The target is the RsbT co-antagonist protein RsbRD N-terminal domain-containing protein from a Deltaproteobacteria bacterium.

Target sequence: MEDLVINELTAIKTMVIRWKEAYLRDAPLDGGGEFLVEEFREEVTSYVVPYVRRLFENKYLNEAEVSDFLGSCYLQVEELQNALEELEHSWLRIVDKG

Starting nanobody, numbered sequentially along the chain: QVQLVESGGGVVQPGRSLRLSCAASGSVSTISVMGWYRQAPGKQRELVASIRIDGGKTNYADSVKGRFTISRDNSKNTMYLQMNSLKPEDTAVYYCYARSIDISDIARSTPEAYWGQGTQVTVSS

A model of the two together, with the target as the first chain:
Amino acid sequence: MEDLVINELTAIKTMVIRWKEAYLRDAPLDGGGEFLVEEFREEVTSYVVPYVRRLFENKYLNEAEVSDFLGSCYLQVEELQNALEELEHSWLRIVDKG
Amino acid sequence: QVQLVESGGGVVQPGRSLRLSCAASGSVSTISVMGWYRQAPGKQRELVASIRIDGGKTNYADSVKGRFTISRDNSKNTMYLQMNSLKPEDTAVYYCYARSIDISDIARSTPEAYWGQGTQVTVSS
Repeated sequence: MEDLVINELTAIKTMVIRWKEAYLRDAPLDGGGEFLVEEFREEVTSYVVPYVRRLFENKYLNEAEVSDFLGSCYLQVEELQNALEELEHSWLRIVDKG
Repeated sequence: QVQLVESGGGVVQPGRSLRLSCAASGSVSTISVMGWYRQAPGKQRELVASIRIDGGKTNYADSVKGRFTISRDNSKNTMYLQMNSLKPEDTAVYYCYARSIDISDIARSTPEAYWGQGTQVTVSS
């Protein structure tokens, strides 16, 4: 894998992490988190997958490198889901004790 | 920056219809999805309907499927929610929602969420 390609993938991965953080920061505390996880998944599918697929089609990446990179991006979607579930559980505890 | 302004809420009898409007202004070319959420007192905020700008894919909550229709007028940057056969359980504050992503530099973009201030819908005899 060429250094230029590594730099591009690193920038995209950093962007995906930043997207996760933005979704988490903007999440309403009073519900709706499941929809945000699906929205984030759709954004990765719509904007990241086609870019990575073009790198594969132009022979900059092999199939294993595509799978590994996309897997790492979709792990961010799972991390958002876990974080939002944690936030919702914390909110429910506060309301129950109030 | 995107601004969202809702209109069309009110008090209606069960079985009647309302149409909500959400006008978007500002950086509207960056909007990737628009939708409606609602929240009744003491309940969690829930998705009602959404529409993706690219491709027009729609999603509906099961509780409104077949009764509500989301649509968009591209020429006016306005989204609509047609609410038919309204029930008392549809009583809530309805919020317009939009998500934006600047696709001109997707690698440096950050998604931004925008919410309207809400419009009250009350279904009561």

All structures and changes in binding described here come from prediction, not experiment.

## Design 1: positions 107 and 109

Mutating alanine 107 to valine and serine 109 to histidine in the nanobody's CDR3 loop is strongly disfavored by the calculation. Both original residues make backbone hydrogen bonds with target Arg18, and Ser109 also bonds to target Trp19. Larger side chains may crowd this close approach, but the variant has no reliable pose to check. The starting nanobody remains the incumbent, the best design so far.

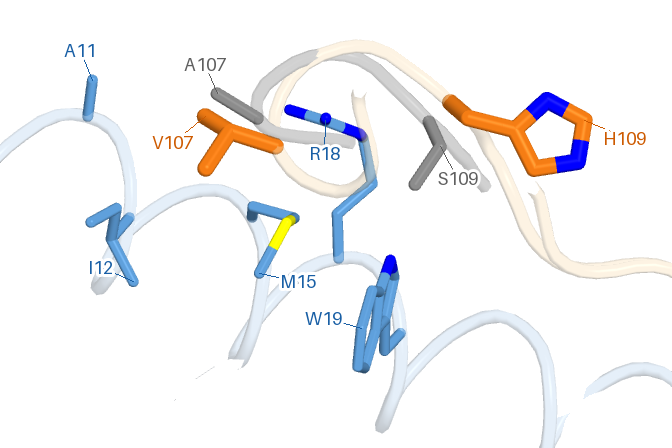
Alanine 107 to valine and serine 109 to histidine, overlaid on the earlier pose near target Arg18 and Trp19, with old side chains gray, new ones orange and target residues blue. These views use one predicted model apiece and draw its polar contacts as dashes; the text follows the consensus of the predictions, so the two can differ.

## Design 2: positions 101 and 108

The calculation disfavors isoleucine 101 to proline together with arginine 108 to serine, both in CDR3. In the incumbent, Ile101 rests against target Glu43 and Tyr47, while Arg108 has a backbone hydrogen bond with target Arg18. Proline could reduce that packing or bend the loop, though the new binding geometry is uncertain.

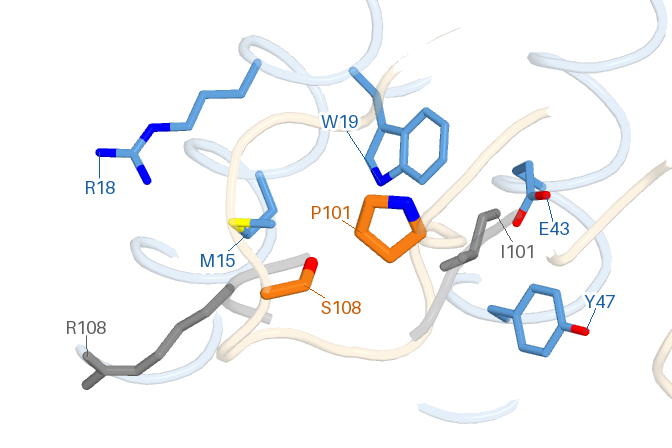
Isoleucine 101 to proline and arginine 108 to serine, with target Arg18, Glu43 and Tyr47.

## Design 3: position 97

Tyrosine 97 to valine, at the base of CDR3, is disfavored. The tyrosine both packs against target Glu39 and hydrogen-bonds to it. Valine is shorter and has no hydroxyl, so it probably fills neither role, although the model cannot place this variant with confidence.

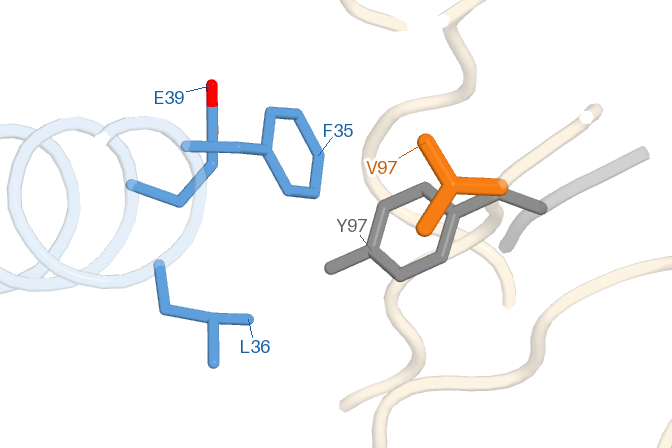
Tyrosine 97 to valine, with target Phe35, Leu36 and Glu39.

## Design 4: positions 33 and 107

Valine 33 to alanine in CDR1, combined with alanine 107 to proline, leaves the prediction essentially unchanged. Ala33 only grazes target Glu39, against which valine packed, while Pro107 keeps the backbone bond with target Arg18 and adds contact with target Ala11.

Nearby, binder Arg52 switches its salt bridge from target Glu43 to Glu39, and binder Tyr97 loses its bond to Glu39 but gains packing on target Leu36. Gains and losses appear to cancel, and neither mutation is kept.

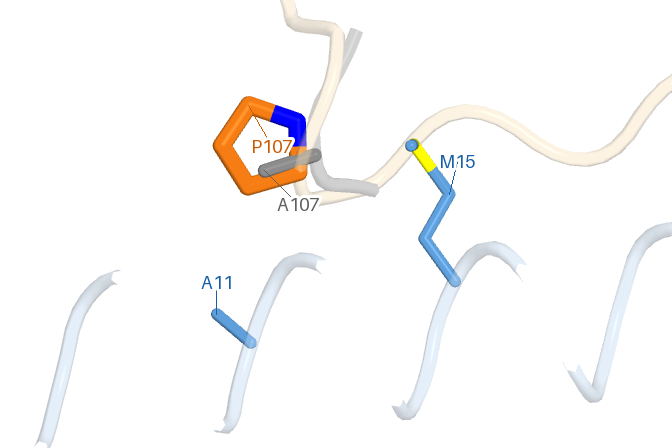
Alanine 107 to proline, with target Ala11 and Met15.

## Design 5: positions 108 and 113

Arginine 108 to tyrosine with alanine 113 to arginine is disfavored by the calculation. These CDR3 positions originally contact target Arg18 and Asp26, respectively. An arginine beside an aspartate might seem attractive, but a salt bridge requires suitable geometry as well as opposite charges. No dependable pose emerges, and either mutation could be responsible.

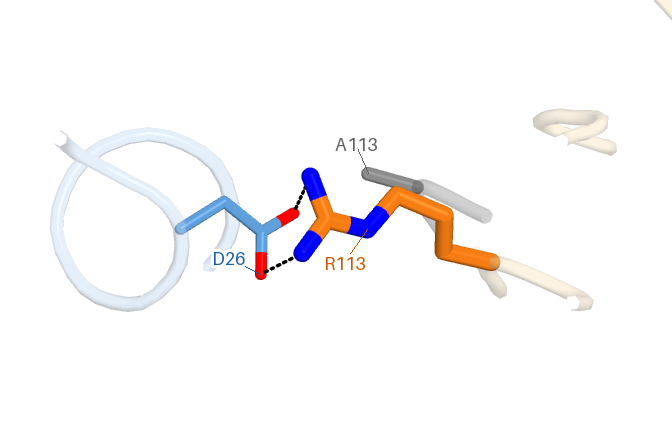
Alanine 113 to arginine, beside target Asp26.

## Design 6: positions 50 and 101

The calculation strongly disfavors serine 50 to glutamate in CDR2 paired with isoleucine 101 to phenylalanine. Ser50 lies against target Phe35, an unpromising neighbor for a carboxylate, and a rigid ring may not fit where Ile101 meets target Glu43 and Tyr47. Both explanations are tentative because the complex is poorly defined.

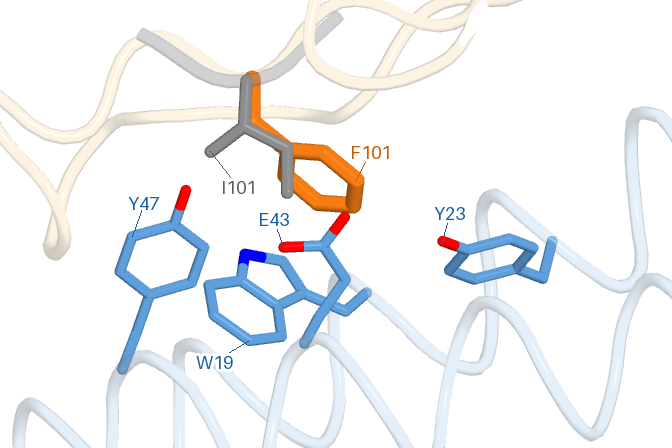
Isoleucine 101 to phenylalanine, with target Trp19, Tyr23, Glu43 and Tyr47.

## Design 7: positions 106 and 109

Isoleucine 106 to valine and serine 109 to phenylalanine are together strongly disfavored. Valine trims a CDR3 side chain that packs against target Trp19 and Tyr47. Phenylalanine removes the serine hydroxyl and adds a large ring beside target Arg18 and Trp19. Lost polarity or crowding is plausible, but no trustworthy structure is available to decide.

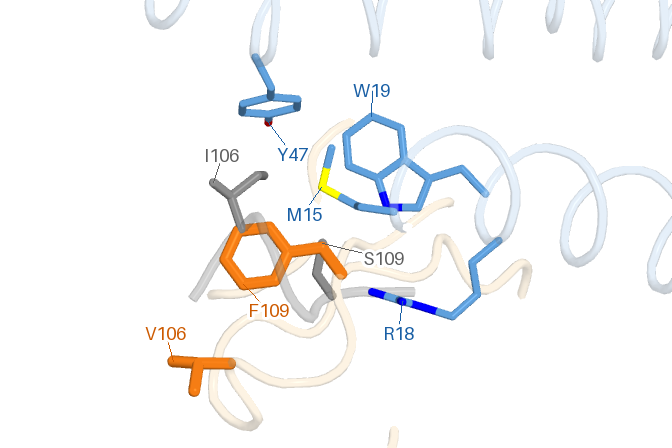
Isoleucine 106 to valine and serine 109 to phenylalanine, overlaid on the earlier pose near target Arg18, Trp19 and Tyr47.

## Design 8: positions 33 and 97

Combining valine 33 to glutamate with tyrosine 97 to isoleucine is disfavored. Both original residues pack against target Glu39. The new glutamate would bring a like charge toward it, and isoleucine cannot replace the tyrosine's hydrogen bond. Either could hurt, though the variant's placement is unresolved.

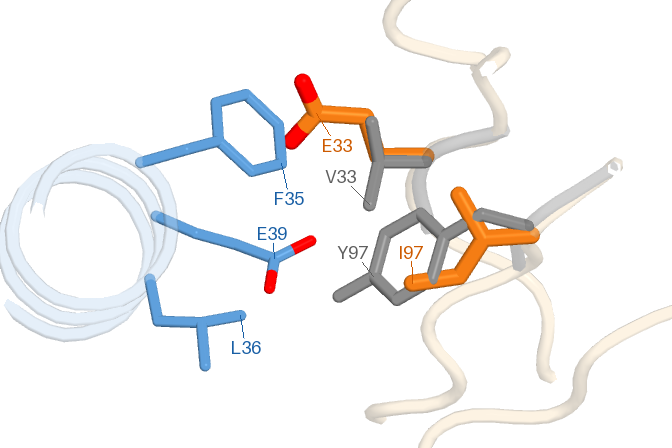
Valine 33 to glutamate and tyrosine 97 to isoleucine, overlaid on the earlier pose near target Phe35, Leu36 and Glu39.

## Design 9: positions 101 and 109

The calculation also disfavors isoleucine 101 to alanine with serine 109 to proline. Alanine offers little surface to target Glu43 and Tyr47. Proline has neither a hydroxyl nor a backbone NH, so it may disrupt the serine's bonding to target Arg18 and Trp19. The model gives no clear arrangement to confirm this.

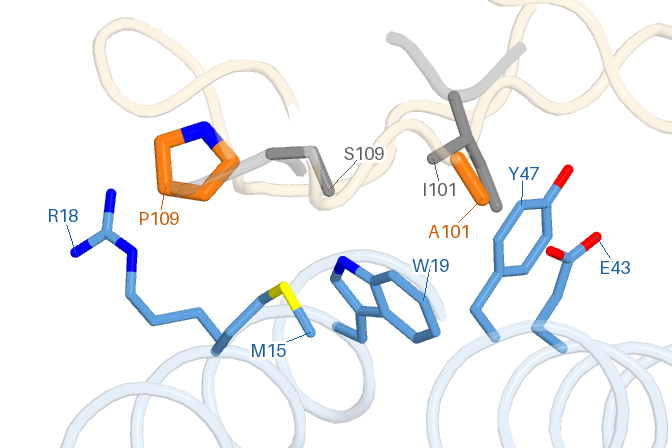
Isoleucine 101 to alanine and serine 109 to proline, with target Arg18, Trp19, Glu43 and Tyr47.

## Design 10: positions 109 and 111

Serine 109 to methionine plus proline 111 to aspartate is disfavored. In CDR3, Pro111 sits against the rings of target Trp19 and Tyr23, where burying a charge would probably be costly. Methionine also gives up the serine hydroxyl. With the pose in doubt, the two effects cannot be separated.

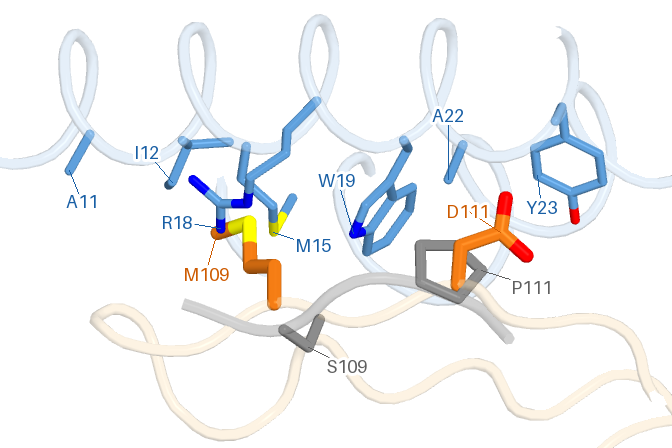
Serine 109 to methionine and proline 111 to aspartate, overlaid on the earlier pose near target Arg18, Trp19 and Tyr23.

## Design 11: positions 106 and 111

Isoleucine 106 to proline together with proline 111 to leucine is favored by the calculation. Leu111 retains contact with target Trp19 and Tyr23 and extends to Ala22, as suits a longer hydrocarbon on a nonpolar patch. Pro106 leaves target Trp19 and Tyr47 for Ile12 and forms a backbone hydrogen bond with target Arg18.

The loop seems to resettle: binder Ile103 now packs on target Trp19, and binder Ser109 loses its backbone bonds to target Arg18 and Trp19. The benefit cannot be assigned to one mutation, and both enter the new incumbent.

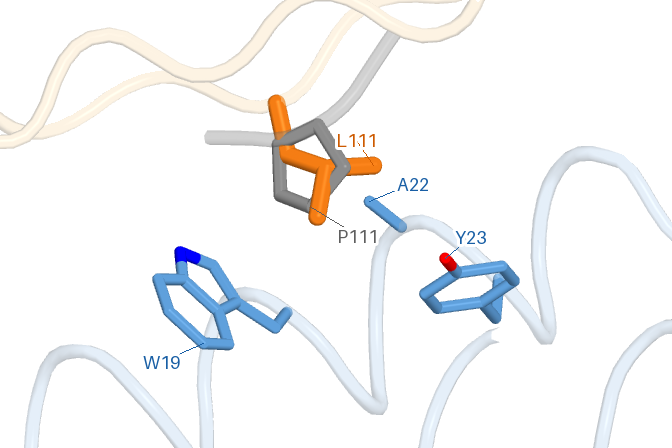
Proline 111 to leucine, with target Trp19, Ala22 and Tyr23.

## Design 12: position 109

On its own, serine 109 to alanine is disfavored. In the current incumbent, the serine touches target Met15 and hydrogen-bonds to target Arg18. Alanine removes just the hydroxyl, which suggests that polarity matters here, although the variant yields no convincing pose.

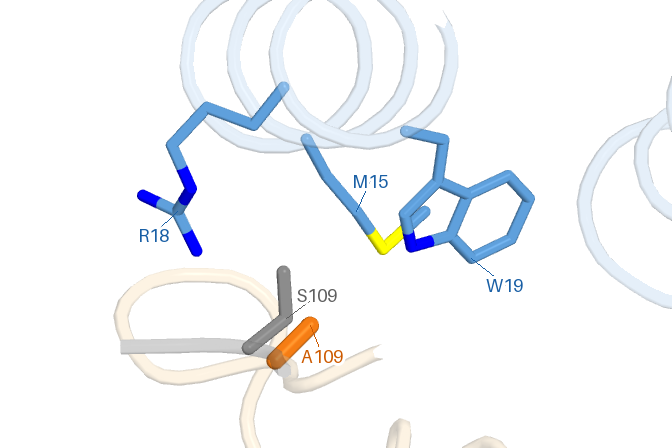
Serine 109 to alanine, with target Met15, Arg18 and Trp19.

## Design 13: positions 32 and 103

The calculation disfavors serine 32 to phenylalanine in CDR1 with isoleucine 103 to methionine in CDR3. Phe32 packs against target Glu43 but cannot make the serine's hydrogen bond to it. Met103 contacts target Met15, Trp19 and Tyr47 just as isoleucine does, while binder Pro106 loses its backbone bond with target Arg18. The missing bonds, or methionine's greater flexibility, may explain the result.

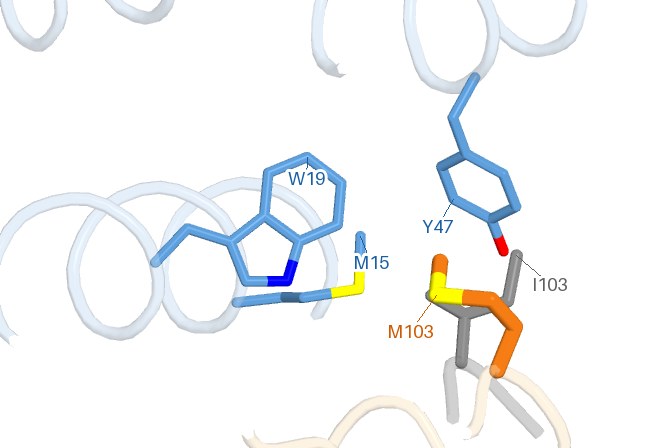
Isoleucine 103 to methionine, with target Met15, Trp19 and Tyr47.

## Design 14: position 52

Arginine 52 to threonine, in CDR2, is disfavored. The arginine packs against target Glu42 and forms a salt bridge with Glu43, whereas threonine makes no lasting contact. It is apparently too short to reach this acidic stretch of helix.

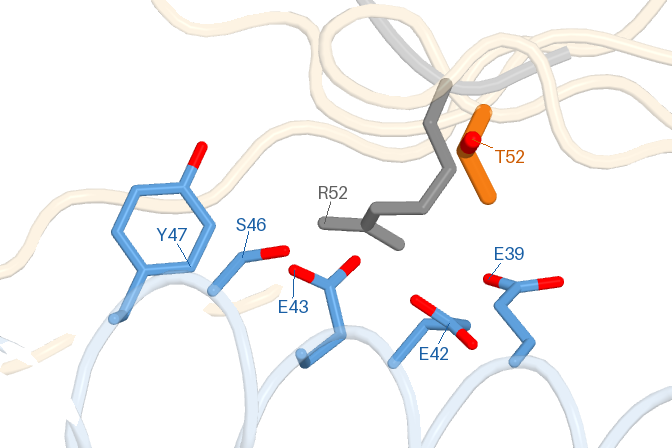
Arginine 52 to threonine, with target Glu39, Glu42 and Glu43.

## Design 15: position 109

The calculation is indifferent to serine 109 to glutamate. The serine's contacts with target Met15 and Arg18 give way to a faint touch on Arg18, and binder Pro106 loses its backbone bond there. These contacts do not explain why glutamate is tolerated when alanine is not. Attraction to the positive arginine may compensate, though no salt bridge appears. The incumbent keeps its serine.

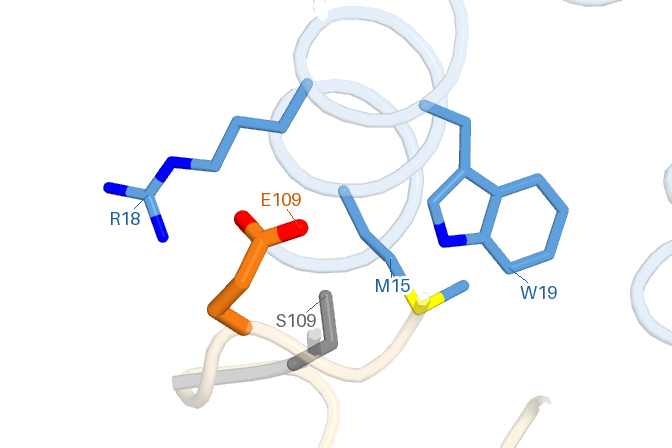
Serine 109 to glutamate, with target Met15, Arg18 and Trp19.

## Design 16: positions 33 and 108

Valine 33 to alanine with arginine 108 to proline is strongly disfavored. Val33 packs on target Glu39, while Arg108 now only brushes target Arg18. Since Ala33 is tolerated in design 4, suspicion falls on proline distorting the loop. The backgrounds differ, however, and this variant has no credible pose.

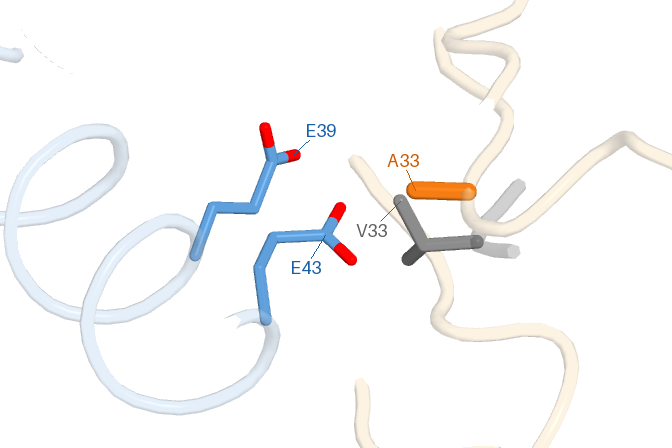
Valine 33 to alanine, with target Glu39 and Glu43.

## Design 17: positions 52 and 54

The calculation favors arginine 52 to tyrosine combined with aspartate 54 to serine, both in CDR2. Tyr52 gives up the salt bridge with target Glu43 but packs against Glu39 and Glu42, suggesting that reach matters more here than positive charge. Asp54 has no stable contact, and Ser54 only skims target Ser46, yet removing a negative charge near the target's glutamates may help. Elsewhere, binder Pro106 gains contact with target Met15. The pair is carried into the incumbent, with the individual contributions unknown.

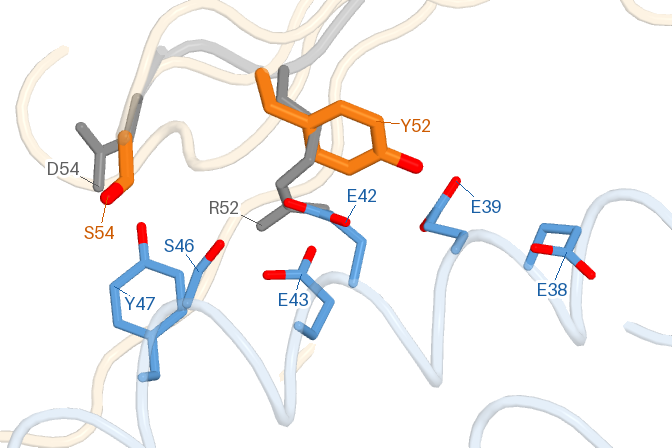
Arginine 52 to tyrosine and aspartate 54 to serine, with target Glu39, Glu42, Glu43 and Ser46.

## Design 18: positions 97 and 101

Tyrosine 97 to leucine with isoleucine 101 to glycine is strongly disfavored. Leucine cannot hydrogen-bond to target Glu39, and glycine removes a side chain now packed against target Trp19 and Tyr47. Glycine may also loosen CDR3, although the prediction is too uncertain to show what moves.

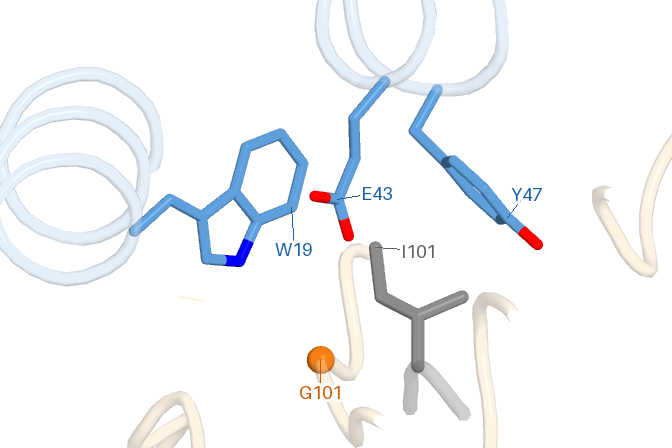
Isoleucine 101 to glycine, with target Trp19, Glu43 and Tyr47.

## Design 19: position 113

Alanine 113 to leucine is strongly favored by the calculation. Where alanine scarcely reaches target Asp26, leucine packs against Tyr23, Asp26 and Leu36 and gains a backbone hydrogen bond with Asp26. It appears to fill a largely nonpolar space, which the charged arginine of design 5 may suit poorly.

The nanobody framework also engages further, with Tyr37 meeting target Gly32 and Gln39 bonding to target Asp30, while binder Ser32 loses its bond to target Glu43 and binder Tyr52 leaves target Glu42. The gain follows from this single mutation, which joins the incumbent.

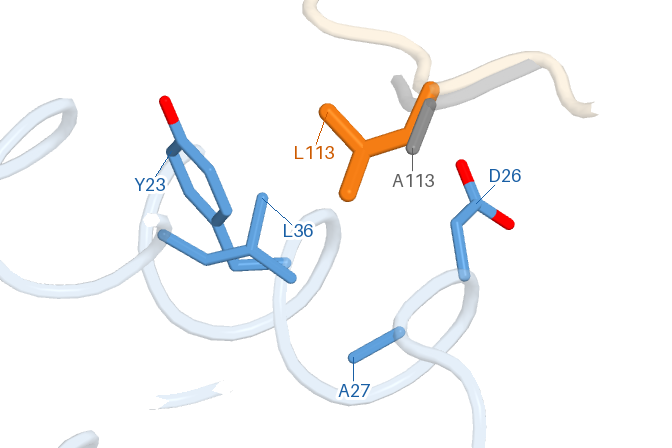
Alanine 113 to leucine, with the old binder overlaid on the new pose near target Tyr23, Asp26 and Leu36.

Design 19 is the best overall. It carries Tyr52, Ser54, Pro106, Leu111 and Leu113, has a confidently modelled interface, and is strongly favored over the starting nanobody.

Final sequence: QVQLVESGGGVVQPGRSLRLSCAASGSVSTISVMGWYRQAPGKQRELVASIYISGGKTNYADSVKGRFTISRDNSKNTMYLQMNSLKPEDTAVYYCYARSIDISDPARSTLELYWGQGTQVTVSS

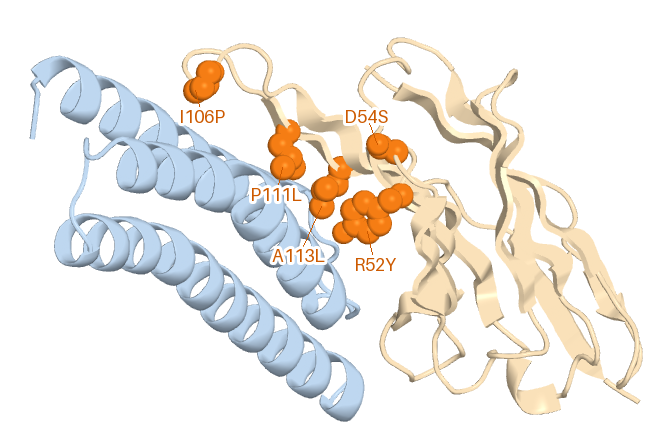
The final complex, with the target pale blue, the binder pale orange and side chains that differ from the start as orange spheres.

The predictions favor a binder whose CDR3 covers the target's nonpolar helical surface. Leucine at binder position 113, against target Tyr23 and Leu36, has the clearest support. Leu111 extends that cover over target Trp19 and Ala22, Pro106 meets target Ala11 and Ile12, and isoleucines 101 and 103 pack around target Trp19 and Tyr47.

Polar contacts border this patch. The predictions favor tyrosine at binder position 97, bonded to target Glu39, and serine or glutamate over alanine at 109. Position 52 seems to need a large side chain, with tyrosine favored alongside a neutral Ser54. In the final model, binder Arg99 pairs with target Glu43, and framework Gln39 and Arg45 hold target Asp30.

The changes to avoid are valine at 97, threonine at 52 and alanine at 109, each disfavored alone. Paired mutations also caution, less certainly, against replacing Ile101 or Arg108, putting rings at 109, and placing acidic side chains at 33, 50 or 111.